# Fitting an antibody to an ArnR1-like winged helix protein

A site that mixes charged and oily side chains poses a chemical problem: a binder must cover the nonpolar surface without stranding charges away from water. Here that site belongs to an archaeal ArnR1-like winged helix-turn-helix domain-containing protein, and the binder is an antibody Fv.

Target: MTRDRRSKLDLYADILEAIKEKSRKTHIVYKANLNFKRCEDYLQELKDNGLIKVKAHSPLQWDVTEKGKEFLEKYDQLRDLLPR

Starting Fv: VH: QVQLQESGPGLVKPSQTLSLSCTVSGGFVISLDHSWSWIRQYPGKGLEWIGYIFVFGLTFYNPSLKSRITISQHTSENQFSLKLNSVTVADTAVYYCARKNDDDDDPDDPDIWGQGTMVTVSS VL: QSVLTQPPSASGSPGQSVTISCTGTSSDGDILDYVSWYQHHPGKAPKLIISEVSDRQSGVPDRFSGSKSGNTASLTVSGLQAEDEAEYYCSSDGSSPAQVFGGGTKLTVL

This is the structural model for those sequences.
């Protein structure tokens, strides 16, 4: 897995978009271009902040929460308004 | 250039809540590329990370302190804050606020620090 | 208490080289892939000088270098100057939740 220079917020947005498409870990790693080991850390961080929740356990699957959807809306708005 | 300055009381009594603020100047507390950290240094000893906050209120706390910490972002004042509940003498330290660089997969590199503020917990 | 171990002190004469070690737990070499180094002069804010083992930060002289071998990361300061006298901390993102710091090394320039 090649690491790209993205902010953590960019990474979170990519993960949330990937979960909305398909919620399995291997898809999330592939679609969001993540280091496989770090994906678990990012998912835990998103869960701790209430942006995702567990949908199923066998296999482990995730859903984006309403707070997670609100994050994506605010992220898109902020990206449009602020220089990087 | 970005500068950070801590403010708050220098003396706090045991069992009270420590409240500190960090004012960001020369930049914005709202950032897609940076987060905002609290770190403390024990007298004559090393550094301990307390936690950090991203825009939109996303927080990450040191597990040993998590039950006592609240870090908040105050966009209109361009500040962020730390509250640490139920302090004891063990919480006596120099408290730093810092900008955390999050432009890659490893976000644990605070690059700009405040001057620090000494907080003593004593009766 | 820290998973990163540093010697408490180091010293050298002007113009010499000094190496400061930062040793992680023997079973997890990956903790050292993300080691950063901080310089802390008394009375000033800590300064990030090296990230990701060897990436020197902007404005940091090239006489500061970082490396890793096995379970040990190293900061080397060559061509020692009086202003290099400071405390030096290694840090890493640790396991799971938190950044951890080494105990610090007081570098004395003789």
């Amino acid at each position: 897995m090649t690491r790209d220079r993205r902010s953590k917020l960019d990474l979170y947005a990519d993960i949330l978009e990937a979960i909305k498409e398909k919620s399995r870990k291997t898809h999330i790693v592939y679609k969001a271009n993540l280091n496989f080991k770090r994906c678990e850390d990012y998912l835990q961080e998103l869960k701790d902040n209430g942006l995702i929740k567990v949908k199923a356990h066998s296999p482990l699957q995730w859903d984006v929460t309403e707070k997670g959807k609100e994050f994506l809306e605010k992220y898109d708005q902020l990206r449009d308004l602020l220089p990087r | 250039q970005v500068q950070l300055q801590e403010s708050g009381p220098g003396l706090v009594k045991p069992s009270q809540t420590l409240s500190l603020s960090c004012t960001v100047s020369g930049g914005f507390v709202i950032s897609l590329d940076h987060s905002w950290s609290w770190i403390r240094q024990y007298p004559g000893k090393g550094l301990e990370w307390i936690g950090y906050i991203f825009v939109f209120g996303l927080t990450f706390y040191n597990p040993s302190l998590k039950s006592r910490i609240t870090i908040s972002q105050h966009t209109s004042e361009n500040q962020f804050s730390l509250k640490l509940n139920s302090v004891t003498v063990a919480d006596t330290a120099v408290y730093y606020c810092a900008r955390k660089n999050d432009d890659d997969d490893d976000p644990d590199d605070p690059d700009i620090w405040g001057q620090g503020t000494m907080v003593t917990v004593s009766s | 208490q820290s998973v990163l171990t540093q010697p408490p002190s180091a010293s050298g004469s002007p113009g010499q080289s000094v190496t400061i070690s930062c040793t992680g737990t023997s079973s997890d070499g990956d903790i050292l892939d993300y080691v950063s180094w901080y310089q802390h002069h008394p009375g000033k804010a800590p300064k990030l000088i090296i990230s990701e083992v060897s990436d020197r930060q902007s404005g940091v002289p090239d006489r500061f270098s970082g490396s890793k071998s096995g379970n040990t990361a190293s900061l080397t300061v060559s061509g020692l100057q009086a202003e290099d006298e400071a405390e030096y901390y290694c840090s890493s993102d640790g396991s799971s939740p938190a950044q951890v710091f080494g105990g610090g090394t007081k570098l004395t320039v003789l």

All structures and outcomes below are predictions, untested at the bench. Binder residues are marked VH or VL and numbered sequentially along each chain, without an antibody numbering scheme. The starting Fv, which has no reliable placement on the target, is the first running best.

## 1. VH positions 33, 54 and 55

Mutating VH from D to H at position 33, F to P at position 54 and V to W at position 55 is predicted to be damaging. Neither design docks convincingly, so contacts cannot explain why. The starting Fv stays.

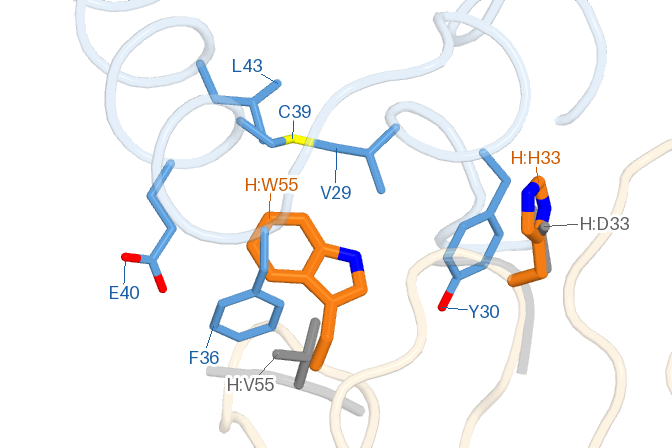
VH V55W and D33H near target Y30, F36 and E40, with the old binder laid onto the new pose (old side chains gray, new orange, target blue). Only one of the repeated predictions is pictured each time, with dashes for its possible hydrogen bonds; the text follows the consensus of the predictions, so the two can differ.

## 2. VH position 103

With D to Y at position 103 of VH, the mutant outperforms the start in silico and becomes the running best. A credible pose appears, with this CDR-H3 tyrosine against target R5 and S7. Its ring plausibly offers the arginine a broad surface that aspartate lacks.

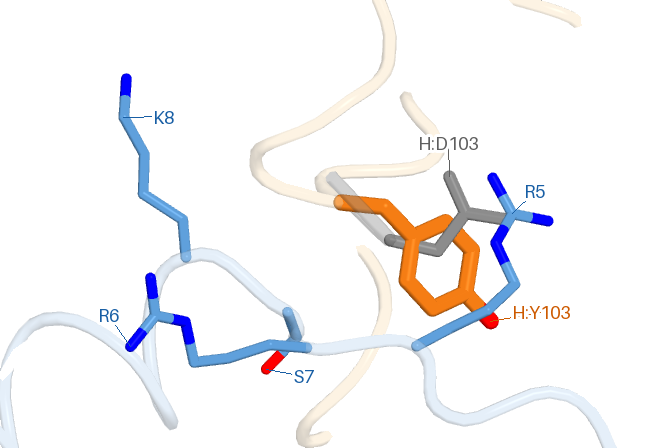
VH D103Y with target R5, R6, S7 and K8.

## 3. VH positions 52, 56 and 108

Y to H at position 52, F to R at position 56 and D to S at position 108, all in VH, give a far poorer predicted binder, which is dropped. In the running best, VH Y52 and D108 hold target K8 by a hydrogen bond and a salt bridge, while VH F56 lies among target F71, K74, Y75 and L78. Arginine probably suits that largely nonpolar patch badly, but the mutant has no dependable pose to inspect.

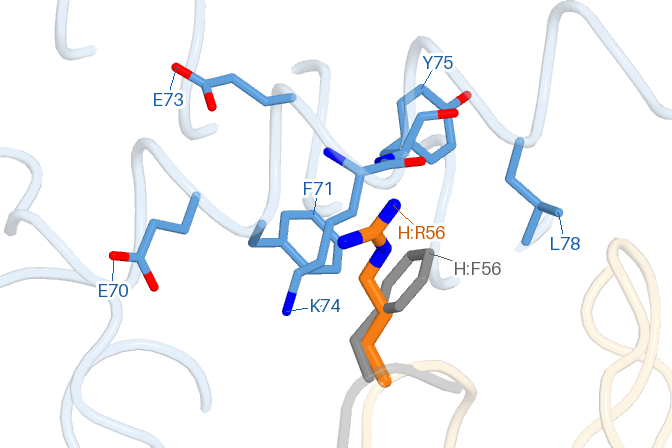
VH F56R, laid onto the earlier design's pose, with target F71, K74, Y75 and L78.

## 4. VH positions 55, 102 and 104

VH takes V to L at position 55, D to Q at position 102 and D to E at position 104. The set is predicted to be advantageous and is carried forward. VH L55 rests on target L9, which valine only grazed. VH Q102 keeps a backbone hydrogen bond to target K8 and adds packing, while VH E104 preserves the backbone bond and salt bridge to target R6. VH D105 also gains a salt bridge with target R38. Longer side chains may fit more snugly, though none is tested alone.

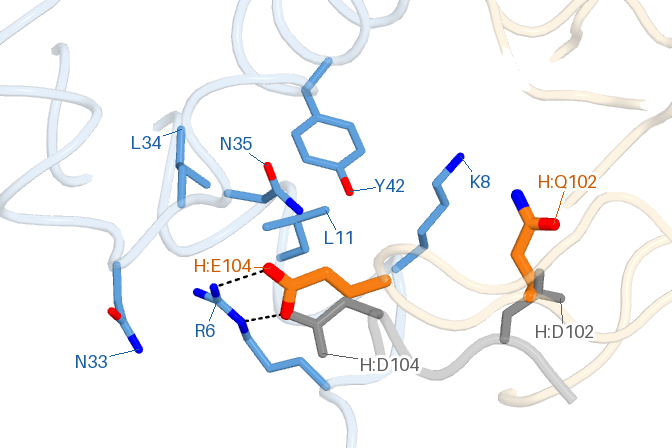
VH D104E and D102Q with target R6, K8, L11 and Y42.

## 5. VH positions 55, 103 and 104

The VH mutant with L to P at position 55, Y to G at position 103 and E to I at position 104 underperforms severely in silico and is discarded. VH P55 still meets target L9, but VH G103 has no lasting contact, and VH I104 loses both polar links to target R6. VH Q102 also releases target K8, suggesting that CDR-H3 slips.

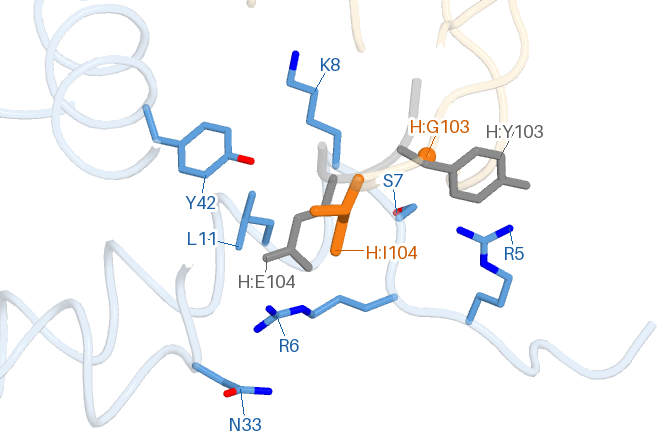
VH E104I and Y103G with target R5, R6, S7 and L11.

## 6. VH positions 54 and 58

In VH, F to L at position 54 and L to I at position 58 yield a better predicted binder, the new running best. Both keep their target partners: K8 and L9 for the first, and Y12, N49, L51 and F71 for the second. Meanwhile VH I30 reaches target L78, and VH L32 reaches target Y75 and R79. Reshaping CDR-H2 may let CDR-H1 settle closer, although VH D105 gives up backbone hydrogen bonds.

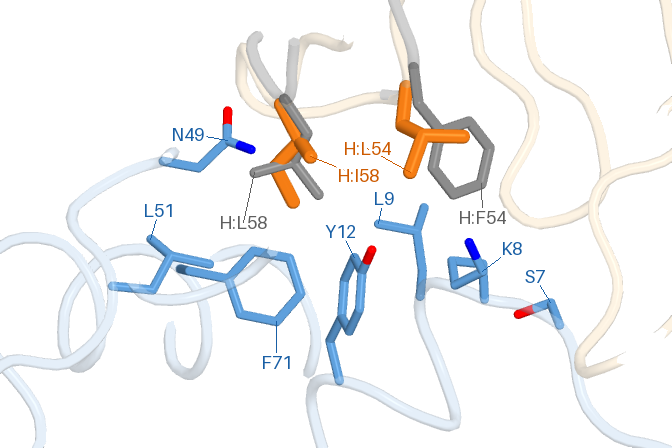
VH L58I and F54L with target K8, L9, Y12 and F71.

## 7. VH positions 102, 103 and 104

Changing VH from Q to E at position 102, Y to D at position 103 and E to W at position 104 is predicted to be highly damaging, so the running best stands. VH E102 loses the backbone bond to target K8, and VH D103 merely skims target R5. VH W104 adds contact with target Y42 but cannot form the salt bridge to target R6. Its bulk apparently fails to repay these losses.

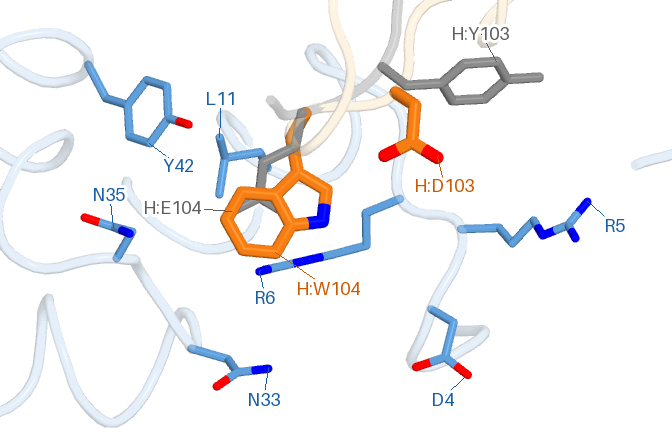
VH E104W and Y103D with target R5, R6, L11 and Y42.

## 8. VH positions 32, 103 and 104

Next come L to Q at position 32, Y to R at position 103 and E to Q at position 104 in VH. This much poorer predicted binder is set aside. VH Q32 finds hydrogen bonds to target S7 and D10 but abandons target Y75, L78, R79 and L82. VH R103 trades packing on target R5 for a hydrogen bond to its backbone, and neutral VH Q104 forfeits the salt bridge. Hydrogen bonds seem a poor exchange here for buried surface and paired charges.

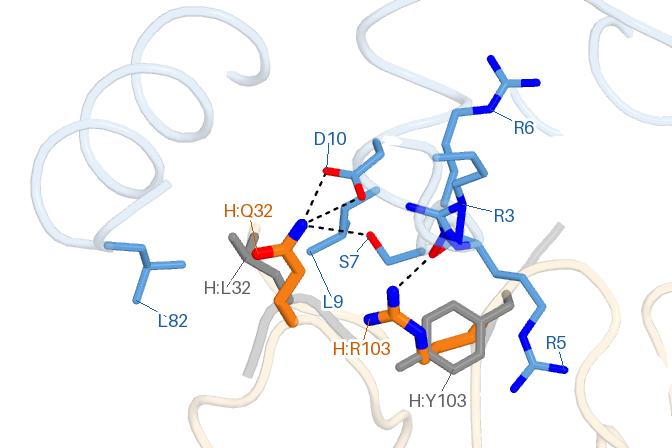
VH L32Q and Y103R with target R5, S7, L9 and D10.

## 9. VL position 95

S to G at position 95 of VL is predicted to be tolerated, with no gain, and is not kept. Neither residue steadily engages the target, which probably makes the hydroxyl dispensable.

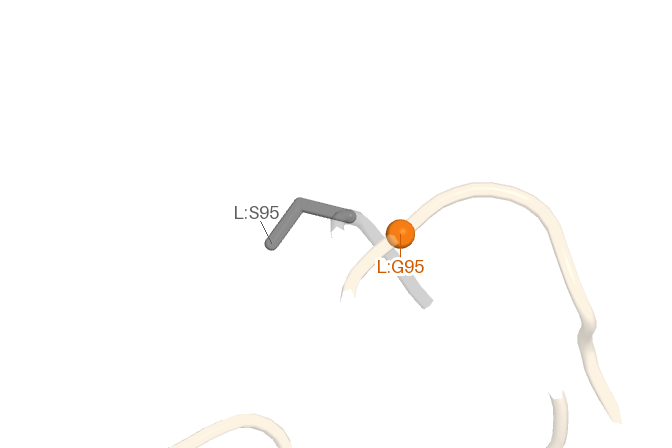
VL S95G, with no target residue near enough to draw.

## 10. VH positions 57 and 58

Combining G to V at position 57 with I to Y at position 58 in VH is predicted to be strongly damaging, and both are dropped. VH I58 had nestled among target Y12, N49, L51 and F71, whereas the mutant cannot be placed reliably. Tyrosine may overfill that space, or valine may strain the loop.

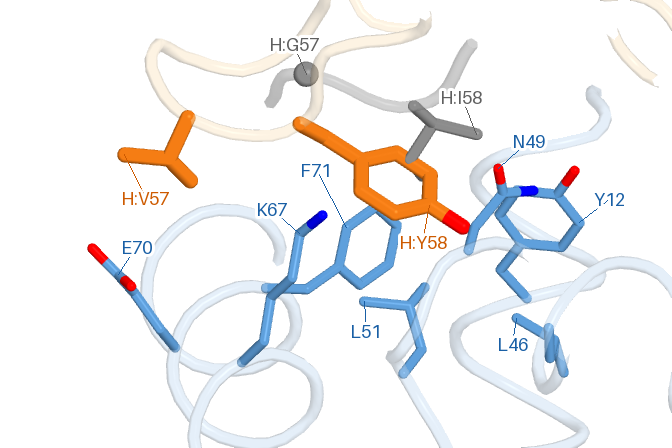
VH I58Y and G57V with target Y12, N49, L51 and F71.

## 11. VH positions 28, 57 and 109

Carrying F to S at position 28, G to D at position 57 and D to P at position 109 in VH, this mutant outperforms the running best in silico and replaces it. VH positions 28 and 109 make no steady target contact before or after. VH D57 only brushes target N49 and K67, perhaps benefiting from the lysine's charge. Elsewhere, VH E104 gains a backbone hydrogen bond to target Y42 while contacts with target S7 lapse, leaving the improvement largely unexplained.

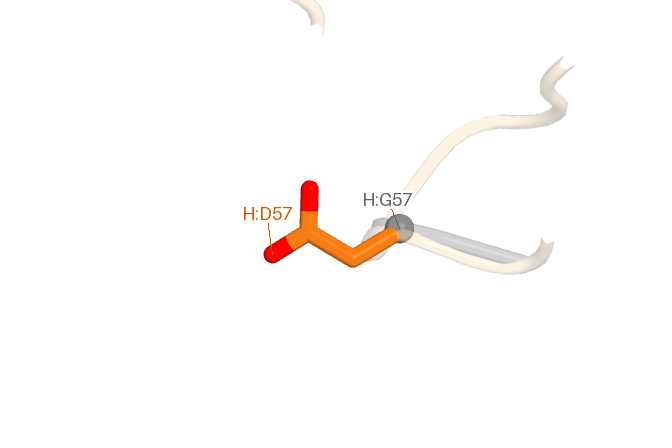
VH G57D, with no target residue within drawing range.

## 12. VL positions 31, 95 and 97

The VL mutations I to L at position 31, S to G at position 95 and P to S at position 97 are neutral in silico and are not adopted. None of these positions holds the target, although VH D106 loses its salt bridge to target R5.

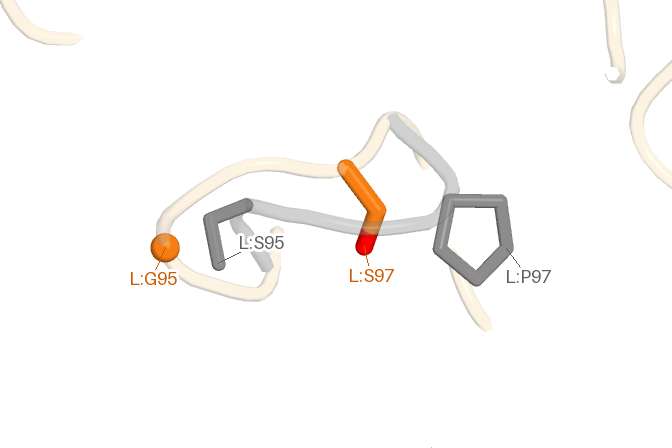
VL S95G and P97S, with no target residue close enough to show.

## 13. VL positions 29, 95 and 97

G to I at position 29, S to G at position 95 and P to S at position 97 in VL give a comparable predicted binder, leaving the running best unchanged. Old and new residues alike lack persistent target contacts.

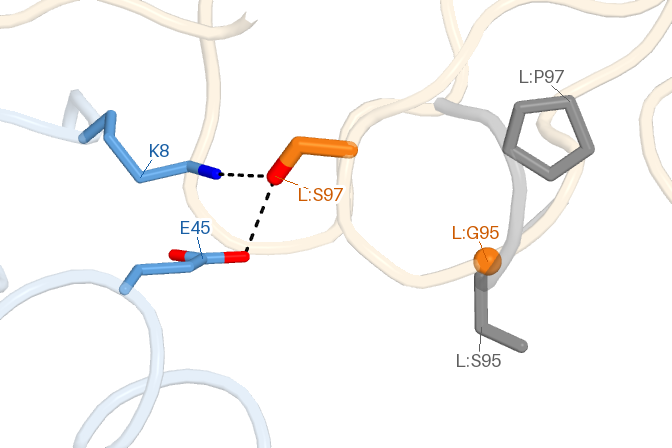
VL P97S and S95G with target K8 and E45, the old binder laid onto the new pose.

## 14. VH positions 32 and 55

With L to S at position 32 and L to R at position 55 in VH, the mutant underperforms by a wide margin in silico and is rejected. VH R55 leans on target L78, but small, polar VH S32 loses leucine's hold on target Y75, L78, R79 and L82, and VH I30 lets go too. Uncovering that patch is a likely cost, and the added charge may contribute.

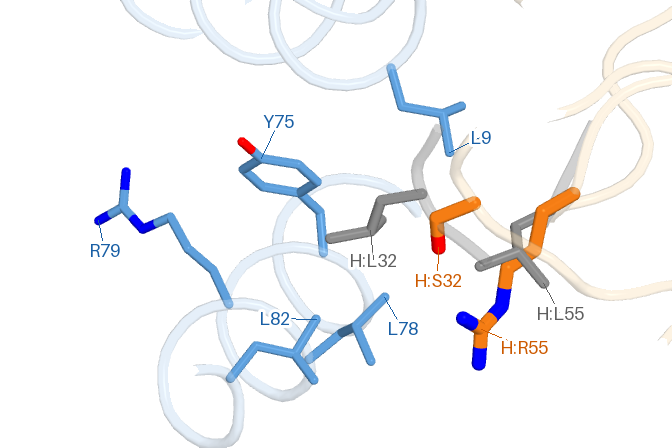
VH L32S and L55R with target L9, Y75, L78, R79 and L82.

## 15. VH positions 60 and 102, VL position 34

F to K at position 60 and Q to S at position 102 in VH, with Y to W at position 34 in VL, are predicted to be tolerated, without displacing the running best. VH K60 retains packing against target E45 and adds a salt bridge. VH S102 keeps the backbone bond to target K8 but loses the packing, and VL W34 just reaches target R38. Gains and losses may cancel.

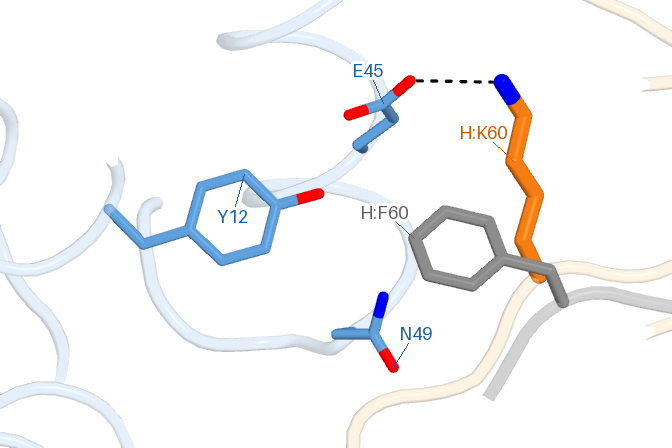
VH F60K with target Y12, E45 and N49.

## 16. VH positions 32 and 60, VL position 52

L to N at position 32 and F to W at position 60 in VH, plus E to D at position 52 in VL, make a poorer predicted binder, which is not retained. VH N32 leaves the nonpolar patch for a hydrogen bond to target S7, VH W60 disengages from target E45, and VL D52 loses a faint contact with target M1. Lost packing is again a plausible cause.

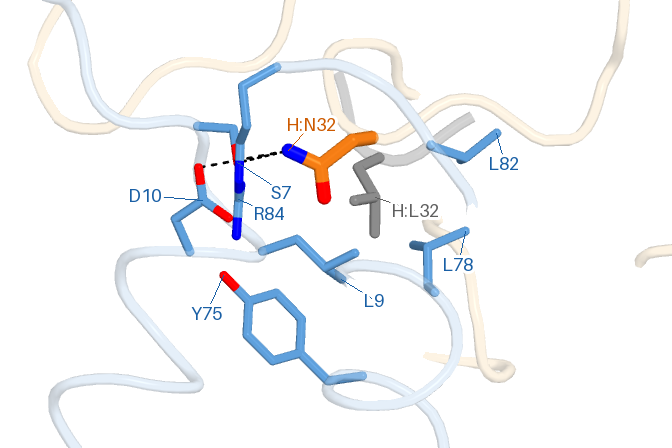
VH L32N with target S7, Y75, L78 and L82.

## What this target wants

The overall best is mutant 11, a far better predicted binder than the start. It accumulates the VH mutations of mutants 2, 4, 6 and 11.

Final Fv: VH: QVQLQESGPGLVKPSQTLSLSCTVSGGSVISLDHSWSWIRQYPGKGLEWIGYILLFDITFYNPSLKSRITISQHTSENQFSLKLNSVTVADTAVYYCARKNQYEDDPDPPDIWGQGTMVTVSS VL: QSVLTQPPSASGSPGQSVTISCTGTSSDGDILDYVSWYQHHPGKAPKLIISEVSDRQSGVPDRFSGSKSGNTASLTVSGLQAEDEAEYYCSSDGSSPAQVFGGGTKLTVL

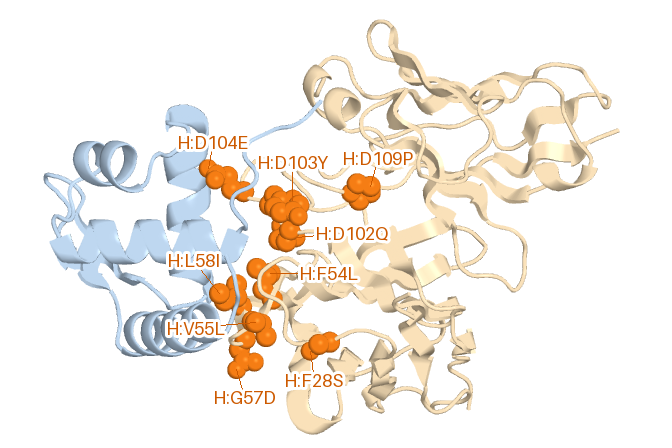
The final complex, with the target pale blue, the binder pale orange and side chains that differ from the start as orange spheres.

The predictions favor hydrophobic side chains against the target's helices. VH I30, L32 and F56 cover the region around target Y75 and L78, VH L54 meets target K8 and L9, and VH I58 fits beside target Y12 and F71.

Along the target's basic N-terminal stretch, they favor tyrosine at VH 103, the only improvement traced to a single mutation, flanked by backbone hydrogen bonds from VH 102 and 104. Acidic VH E104 and D106 pair with target R6 and R5 respectively, though the latter bridge seems dispensable.

They disfavor polar residues at VH 32, removing the ring at VH 103 or the acid at VH 104, arginine at VH 56 and tyrosine at VH 58, although each warning comes from mutants with several changes. The VL mutations tried offer no predicted gain, consistent with VH carrying the interface.